# A nanobody against a nucleotidyltransferase family protein from Azospira

Target sequence: MTSPAPLIQEALPGGDFGPGDKRQQYRNRLCRERSAAAANRAVALLAEMGIKSRIFGPLTRNREDFSPGSGIDLCVFDENPLNGPEGPRYRDIMLAVSTAGEGLLIQVHFLSQLSPPLARTVQSTGLPRIN

Starting nanobody sequence: QVQLQESGGGLVQPGGSLRLSCAASGFTFSNYIMRWYRQAPGEEREFVAFITMLGSFTNYADSVKGRFTISRDNGKNTLYLQMNSLKPEDTAVYFCVALDSSGTPSWGQGTQVTVSS

Structure prediction before any mutation:
């Protein structure tokens, strides 16, 4: 991107959206990179705990559609139902994911608590890593 | 400024027991998953045991399962390794390790365990 002409700001026919759009595209890409890194860290840390997890949602779709509002969705494959947020196992999982997020919010879902259609979708299309 | 200081190592006869401690300071201990590693002379460092922040999940190397127990006391900022039924093969320097969420390790100085008659 070269510096724009001093007074031209408008009327570009298709294709190029101008400097503001390029900055937003760049910010979106950086946000996705940070979000992917956070998700990847969370999956890796849960694996060290012996817990299978998969990334789904916006990070698994077209990278050009990702934006700061897209979010990070992670499904924990719990072998046994958790006894709610009072249990130390649930809290250890949530603390691990929070630490992996490094300030980014990771929305945690538990496979045993998903509707059957969504659970099947996550099982078939969820990813262990985002490239 | 993570500080980890191991203690409790020493010389013990085969079949004996030792309890290692790792005093932690300079960070929020309860936010860290903690590990023990060991390194025998001429060998690479080997994973021994793992414990989550609240202690709900533990994992062990196959060579120590059933003999070693990892635990932690977050109120005292201390990690432990109880070692029972010690064998000459357990002879090593034992390290306390804290990994942050990026997988970057902070190592203690190590404590020598020698299992020999």
């Amino acid at each position: 991107m070269t510096s724009p002409a001093p007074l031209i700001q408008e009327a570009l026919p298709g294709g190029d959206f101008g400097p503001g759009d390029k900055r937003q595209q760049y910010r979106n890409r950086l946000c996705r990179e940070r979000s992917a890194a956070a998700a990847n860290r969370a999956v890796a840390l849960l694996a060290e705990m012996g817990i299978k997890s998969r990334i789904f949602g916006p990070l698994t779709r077209n990278r050009e559609d990702f934006s700061p509002g897209s979010g990070i969705d992670l499904c924990v494959f719990d072998e046994n139902p958790l006894n709610g947020p009072e249990g130390p196992r649930y809290r250890d999982i949530m603390l691990a994911v929070s630490t992996a997020g490094e300030g980014l919010l990771i929305q945690v879902h538990f496979l045993s608590q998903l509707s059957p259609p969504l659970a099947r979708t996550v099982q078939s299309t969820g990813l262990p890593r985002i490239n | 400024q993570v500080q980890l200081q191991e203690s409790g190592g020493g010389l013990v006869q085969p079949g004996g027991s030792l309890r290692l401690s790792c005093a932690a300071s300079g960070f929020t201990f309860s936010n860290y998953i903690m590990r023990w590693y060991r390194q025998a002379p001429g060998e690479e460092r080997e994973f021994v045991a793992f414990i989550t922040m609240l202690g709900s999940f533990t994992n062990y190397a196959d060579s120590v399962k059933g003999r070693f127990t990892i635990s932690r006391d977050n109120g005292k900022n201390t990690l432990y390794l109880q070692m029972n039924s010690l064998k000459p093969e357990d002879t090593a320097v034992y390290f306390c390790v804290a990994l942050d969420s990026s997988g970057t390790p902070s190592w203690g100085q190590g404590t020598q365990v020698t299992v020999s008659s």

The site on this Azospira protein is largely helical. One stretch presents Arg41, Leu45, Glu48 and Met49, with Ile51 in the adjoining loop. Another runs from Pro88 through Asp92 to Ala100, followed by Glu102 in a loop. The starting nanobody meets this surface mainly through CDR2, its second complementarity-determining region, with support from CDR1 and CDR3.

Residues are numbered sequentially along each chain, without an antibody numbering scheme. All structures and outcomes here come from computation, and none has been measured. Each trial mutates the template, the best design so far, and is compared with it.

## Trial 1: M53F

The binder's Met53, in CDR2, lies against the target's Leu95, Ala96 and Thr99, and its backbone hydrogen-bonds to Asp92. M53F is predicted to be beneficial and enters the template. Phenylalanine keeps the backbone bond and the packing on Leu95 and Ala96, but loses Thr99. Its ring may suit this nonpolar patch, although no new contact accounts for the gain.

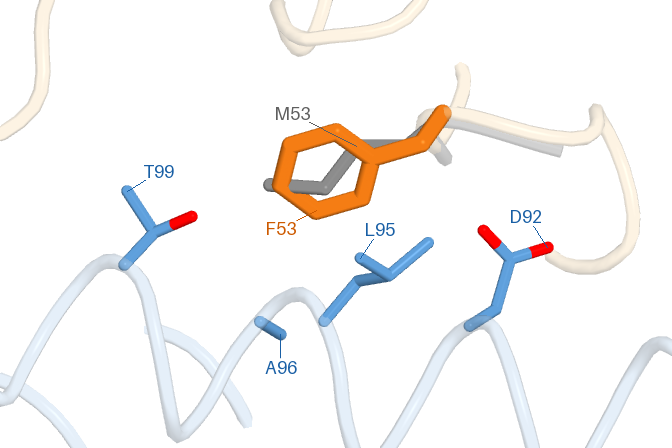
M53F beside the target's Asp92, Leu95, Ala96 and Thr99, with the old side chain gray, the new one orange and target residues blue. Here and below, any dashes link polar atoms that lie close in one sampled model; the text follows the consensus of the predictions, so the two can differ.

## Trial 2: S56G

Ser56 of CDR2 touches the target's Arg89 and Asp92. It hydrogen-bonds to the Pro88 backbone and, through both its hydroxyl and its backbone, to Asp92. With S56G, predicted binding is weaker, and serine stays. Glycine makes only backbone bonds, to Arg89 and Asp92, and the binder's Asn59 loses its bond to the target's Glu48 backbone. Removing the side chain probably costs packing and loosens the loop.

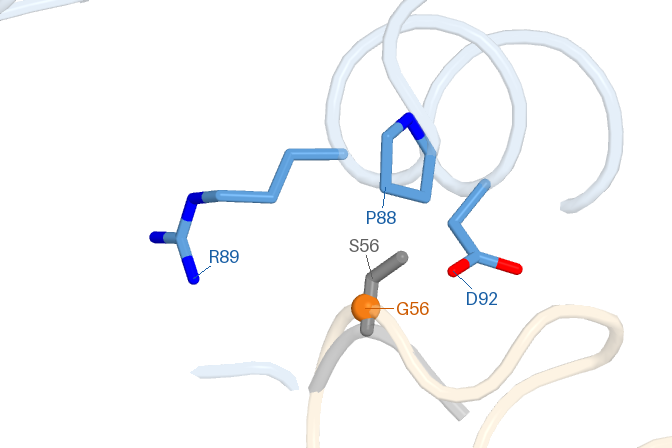
S56G with the target's Pro88, Arg89 and Asp92.

## Trial 3: F53I/N59K

The binder's Phe53 rests on the target's Leu95 and Ala96, while its Asn59 bonds to the Glu48 backbone. F53I/N59K is predicted to be strongly deleterious and is discarded. No reliable binding mode emerges. Branched isoleucine may fit the helix poorly, or lysine may disrupt the Glu48 contact, but the effects cannot be separated.

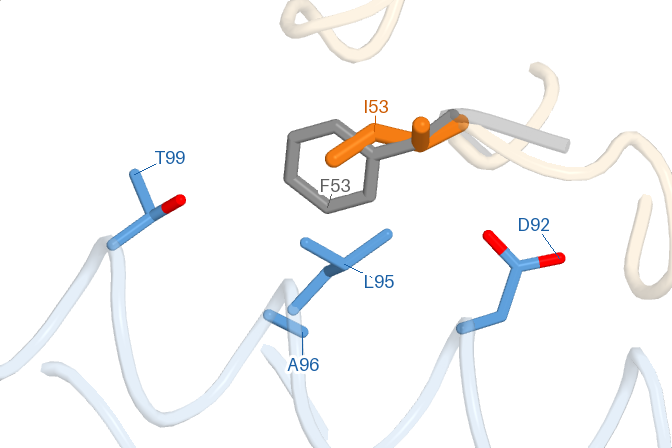
F53I overlaid on the template's pose, near the target's Asp92, Leu95, Ala96 and Thr99.

## Trial 4: T52S/F53M

Thr52 of CDR2 contacts the target's Met49 and Asp92 and hydrogen-bonds to the latter. It becomes serine, while neighboring Phe53 reverts to methionine. The pair scores above the template and replaces it.

Ser52 keeps the hydrogen bond and the Met49 contact, and Met53 regains Thr99. The binder's Ser101 picks up a bond to the target's Glu102, while Asn59 releases Glu48. This design differs from the start only by T52S, so serine appears preferable to threonine when Met53 is present. Shedding a methyl group may relieve crowding beside Asp92.

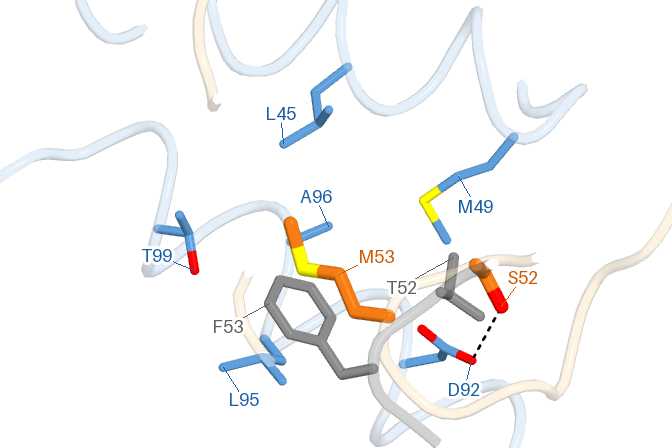
T52S/F53M with the target's Leu45, Met49, Asp92, Leu95, Ala96 and Thr99.

## Trial 5: F50I/D100Y

The binder's Phe50 covers the target's Glu48 and Met49, whereas Asp100 in CDR3 only grazes Leu45. F50I/D100Y is computed to be highly unfavorable, and the template stands. The model cannot place this variant with confidence. Loss of the aromatic face over Met49 is one plausible cause, and the added bulk of tyrosine is another.

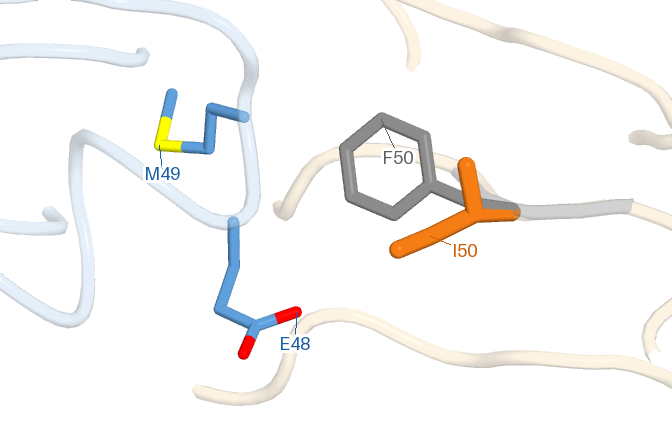
F50I superimposed on the template's pose, beside the target's Glu48 and Met49.

## Trial 6: S30V/G55P

Ser30 of CDR1 brushes the target's Leu95, and Gly55 of CDR2 makes a backbone hydrogen bond to Asp92. S30V/G55P is predicted to bind far worse and is dropped. Its position on the target is uncertain. Proline has no amide hydrogen to donate and restricts the backbone, which makes it the likelier cause, though valine is not tested alone.

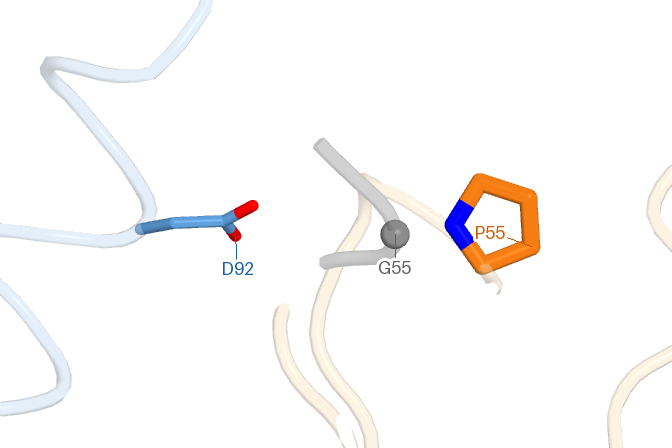
G55P next to the target's Asp92.

## Trial 7: S52Q/F57K

The binder's Ser52 sits between the target's Met49 and Asp92. Its Phe57 spans both helical stretches, touching Met49, Ile51, Arg89, Asp92 and Ile93. S52Q/F57K scores far below the template, which is retained. No dependable pose is found. Glutamine may be too long for its space, and lysine would bring positive charge into a largely nonpolar groove beside Arg89. Either could be enough.

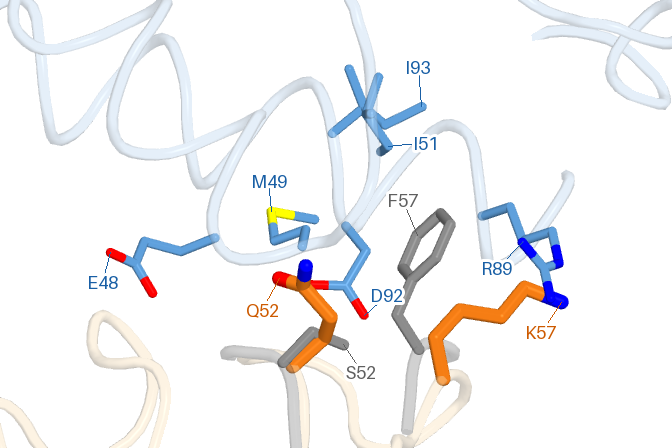
S52Q/F57K laid onto the template's pose, among the target's Glu48, Met49, Ile51, Arg89, Asp92 and Ile93.

## Trial 8: P105R

Pro105 of CDR3 has no persistent contact with the target. With P105R, predicted binding is stronger, and the mutation is carried forward. Arg105 forms a salt bridge with the target's Glu48, which already pairs with the binder's Arg35. In the same loop, Leu99 now packs against Glu48, and Ser101 trades its bond to Glu102 for contact with Ala100. The new charge pair probably drives the gain, perhaps helped by the loop settling differently without proline.

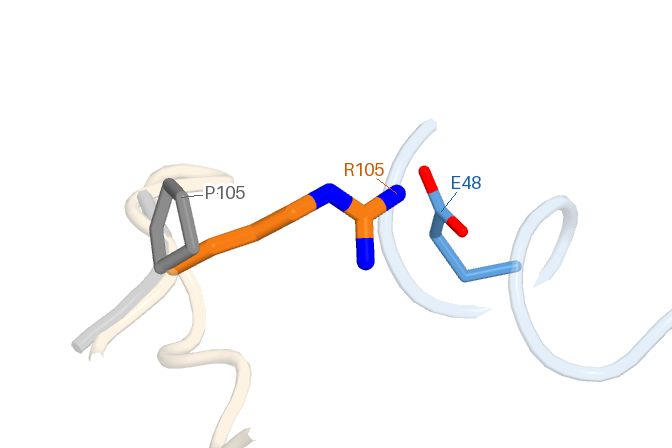
P105R with the target's Glu48.

## Trial 9: S56D

The binder's Ser56 now lies against the target's Pro88, Arg89 and Asp92, still hydrogen-bonded to Pro88 and Asp92. S56D is predicted to be severely deleterious and is not adopted. The variant has no convincing pose. Aspartate would replace a hydrogen-bond donor with a negative charge beside Asp92, and the resulting repulsion is the likely reason.

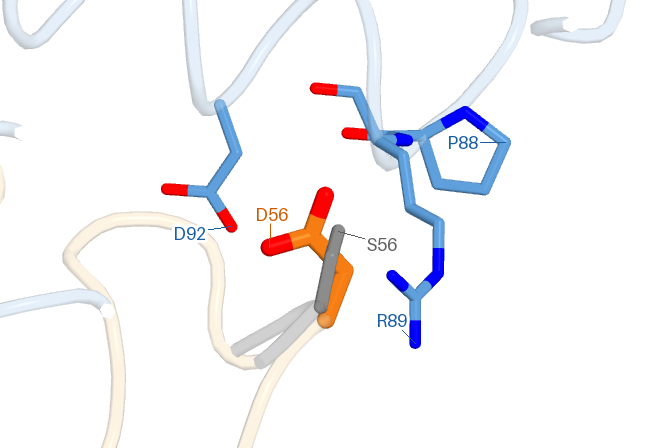
S56D placed on the template's pose, near the target's Pro88, Arg89 and Asp92.

## Trial 10: I33M/S56V

Ile33 of CDR1 contacts the target's Leu45 and Met49, and Ser56 holds its place by Pro88, Arg89 and Asp92. I33M/S56V is predicted to be neutral, leaving the template unchanged.

Met33 touches the same partners as isoleucine. Val56 loses the hydroxyl's bonds but preserves the packing and the backbone bond to Asp92, while the binder's Ser101 switches from Ala100 back to Glu102. Taken with the glycine and aspartate results, this suggests that a small, uncharged side chain at 56 matters more than the hydroxyl, although Met33 could be masking a cost.

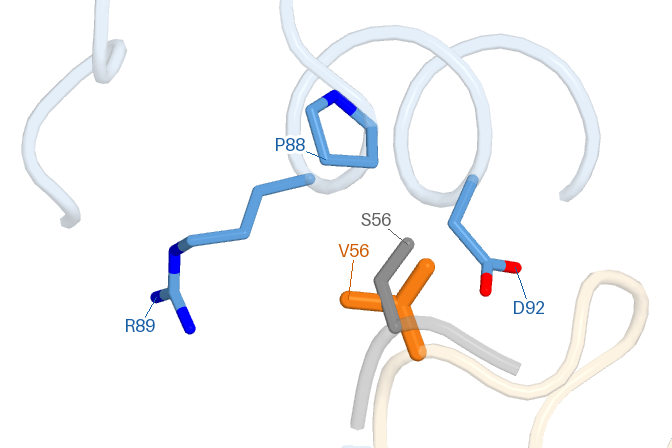
S56V with the target's Pro88, Arg89 and Asp92.

## Trial 11: S52Y

The binder's Ser52 touches the target's Met49 and hydrogen-bonds to Asp92. S52Y is computed to be very unfavorable, so serine remains. Tyrosine reaches Met49, Arg89 and Asp92, but its hydrogen bond goes to the Met49 backbone instead, and the nanobody shifts. The binder's Ile33 comes off Leu45, Phe50 off Met49 and Met53 off Thr99. The ring seems too large for this position, gaining local contacts at the expense of the surrounding fit.

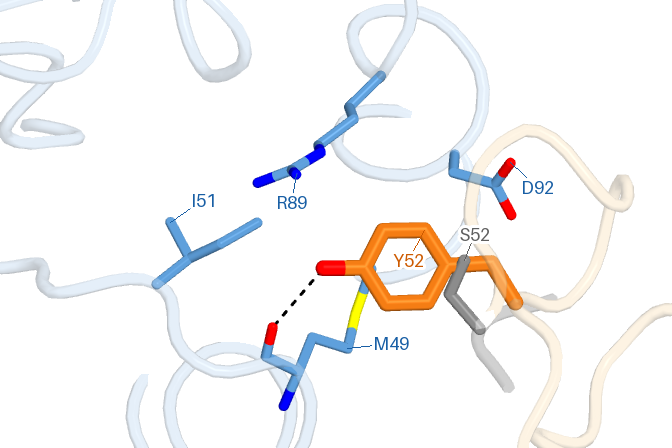
S52Y among the target's Met49, Ile51, Arg89 and Asp92.

## Trial 12: S102A

Ser102 of CDR3 makes only glancing contact with the target's Arg41 and Glu102. S102A scores level with the template and is not kept. Alanine still skims Arg41, and the hydroxyl appears to contribute little at this edge of the site.

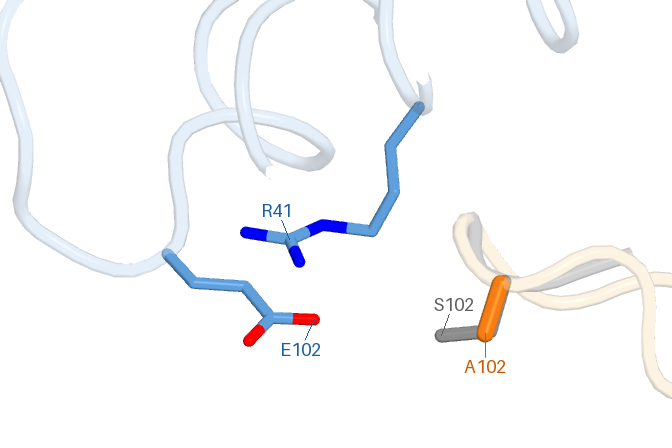
S102A near the target's Arg41 and Glu102.

## Trial 13: S101T

Ser101 of CDR3 leans on the target's Thr99 and Ala100. S101T leaves predicted binding about the same, and the template keeps serine. Threonine maintains that packing and adds a hydrogen bond to the target's Glu102. Such a peripheral bond may bring little because it competes with water.

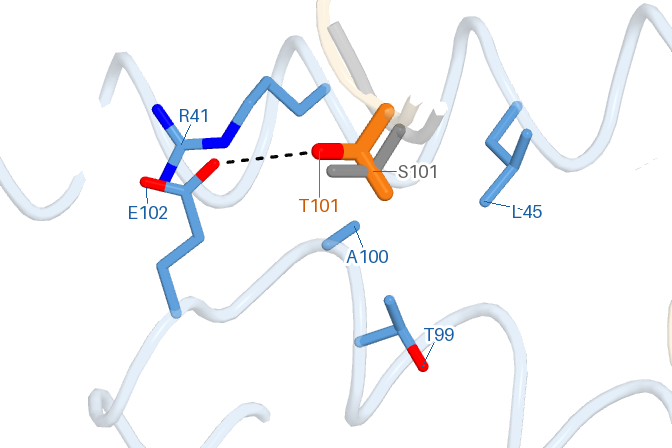
S101T with the target's Arg41, Leu45, Thr99, Ala100 and Glu102.

## Trial 14: R35K/T104R

Arg35 of CDR1 forms a salt bridge with the target's Glu48, while Thr104 of CDR3 has no stable partner on the target. R35K/T104R is predicted to bind better and becomes the template. Lys35 preserves the salt bridge, and Arg104 finds no lasting contact, so the contacts leave the gain unexplained. Lysine might fit better alongside Arg105, or the extra positive charge might attract the target's acidic residues from a distance. Neither mutation can be credited alone.

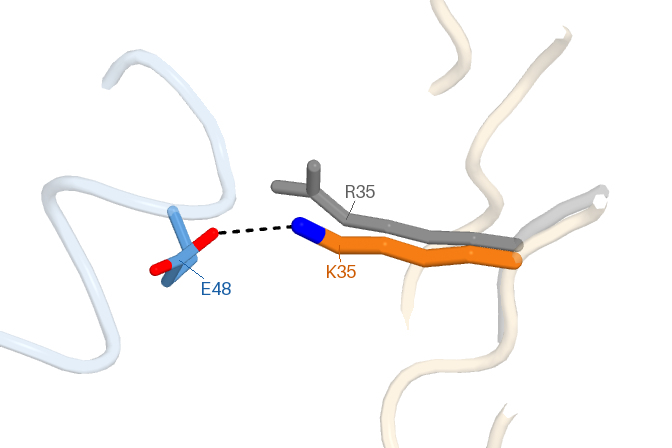
R35K with the target's Glu48.

## Trial 15: M53F

The binder's Met53 now touches the target's Leu45 as well as Leu95, Ala96 and Thr99, with its backbone bonded to Asp92. In this setting M53F is predicted to bind much worse, and methionine is retained. Phenylalanine again loses Thr99, and this time the binder's Asn31 also leaves Thr99 and its Ser101 leaves Ala100.

The same mutation is predicted to be beneficial in trial 1, where position 52 is threonine and CDR3 is unaltered. The intervening changes may have seated the nanobody so that flexible methionine fits where a rigid ring displaces its neighbors.

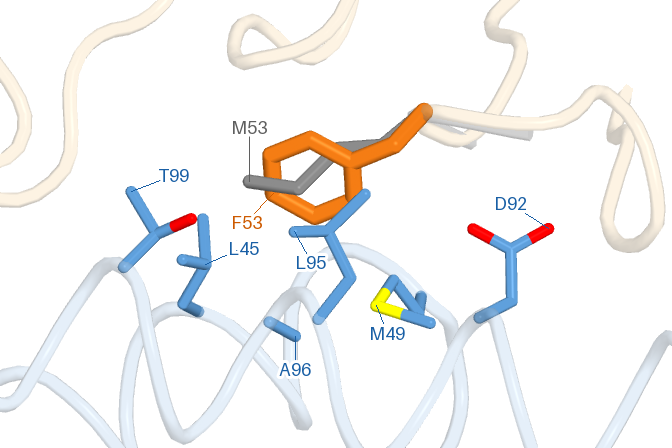
M53F with the target's Leu45, Met49, Asp92, Leu95, Ala96 and Thr99.

## The resulting design and what the target favors

The best design is that of trial 14, R35K/T52S/T104R/P105R. It scores far above the starting nanobody, and its interface is predicted with confidence.

Final sequence: QVQLQESGGGLVQPGGSLRLSCAASGFTFSNYIMKWYRQAPGEEREFVAFISMLGSFTNYADSVKGRFTISRDNGKNTLYLQMNSLKPEDTAVYFCVALDSSGRRSWGQGTQVTVSS

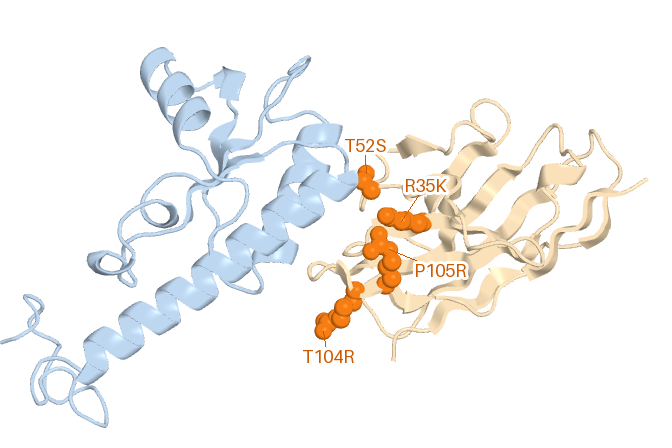
The final complex, with the target pale blue, the binder pale orange and side chains that differ from the start shown as orange spheres.

The predictions favor a CDR2 loop that surrounds the target's Asp92 with hydrogen bonds, from the backbone of binder residues 53 to 56 and the hydroxyls of Ser52 and Ser56. Position 52 does best with serine, and position 56 with a small, uncharged side chain.

Nonpolar packing surrounds this center. The binder's Ile33, Phe50 and Phe57 cover the target's Met49 and its neighbors, while Met53 and Leu54 lie along the helix at Leu95. The best side chain at 53 depends on context, with methionine preferred in the final design. The target's Glu48 favors positive partners, here Lys35 and Arg105, whereas small changes at binder positions 101 and 102 make little predicted difference.

The predictions argue against tyrosine at 52 and against glycine or aspartate at 56. Proline at 55 and replacement of Phe50 or Phe57 also look unfavorable, though that evidence comes only from double mutants.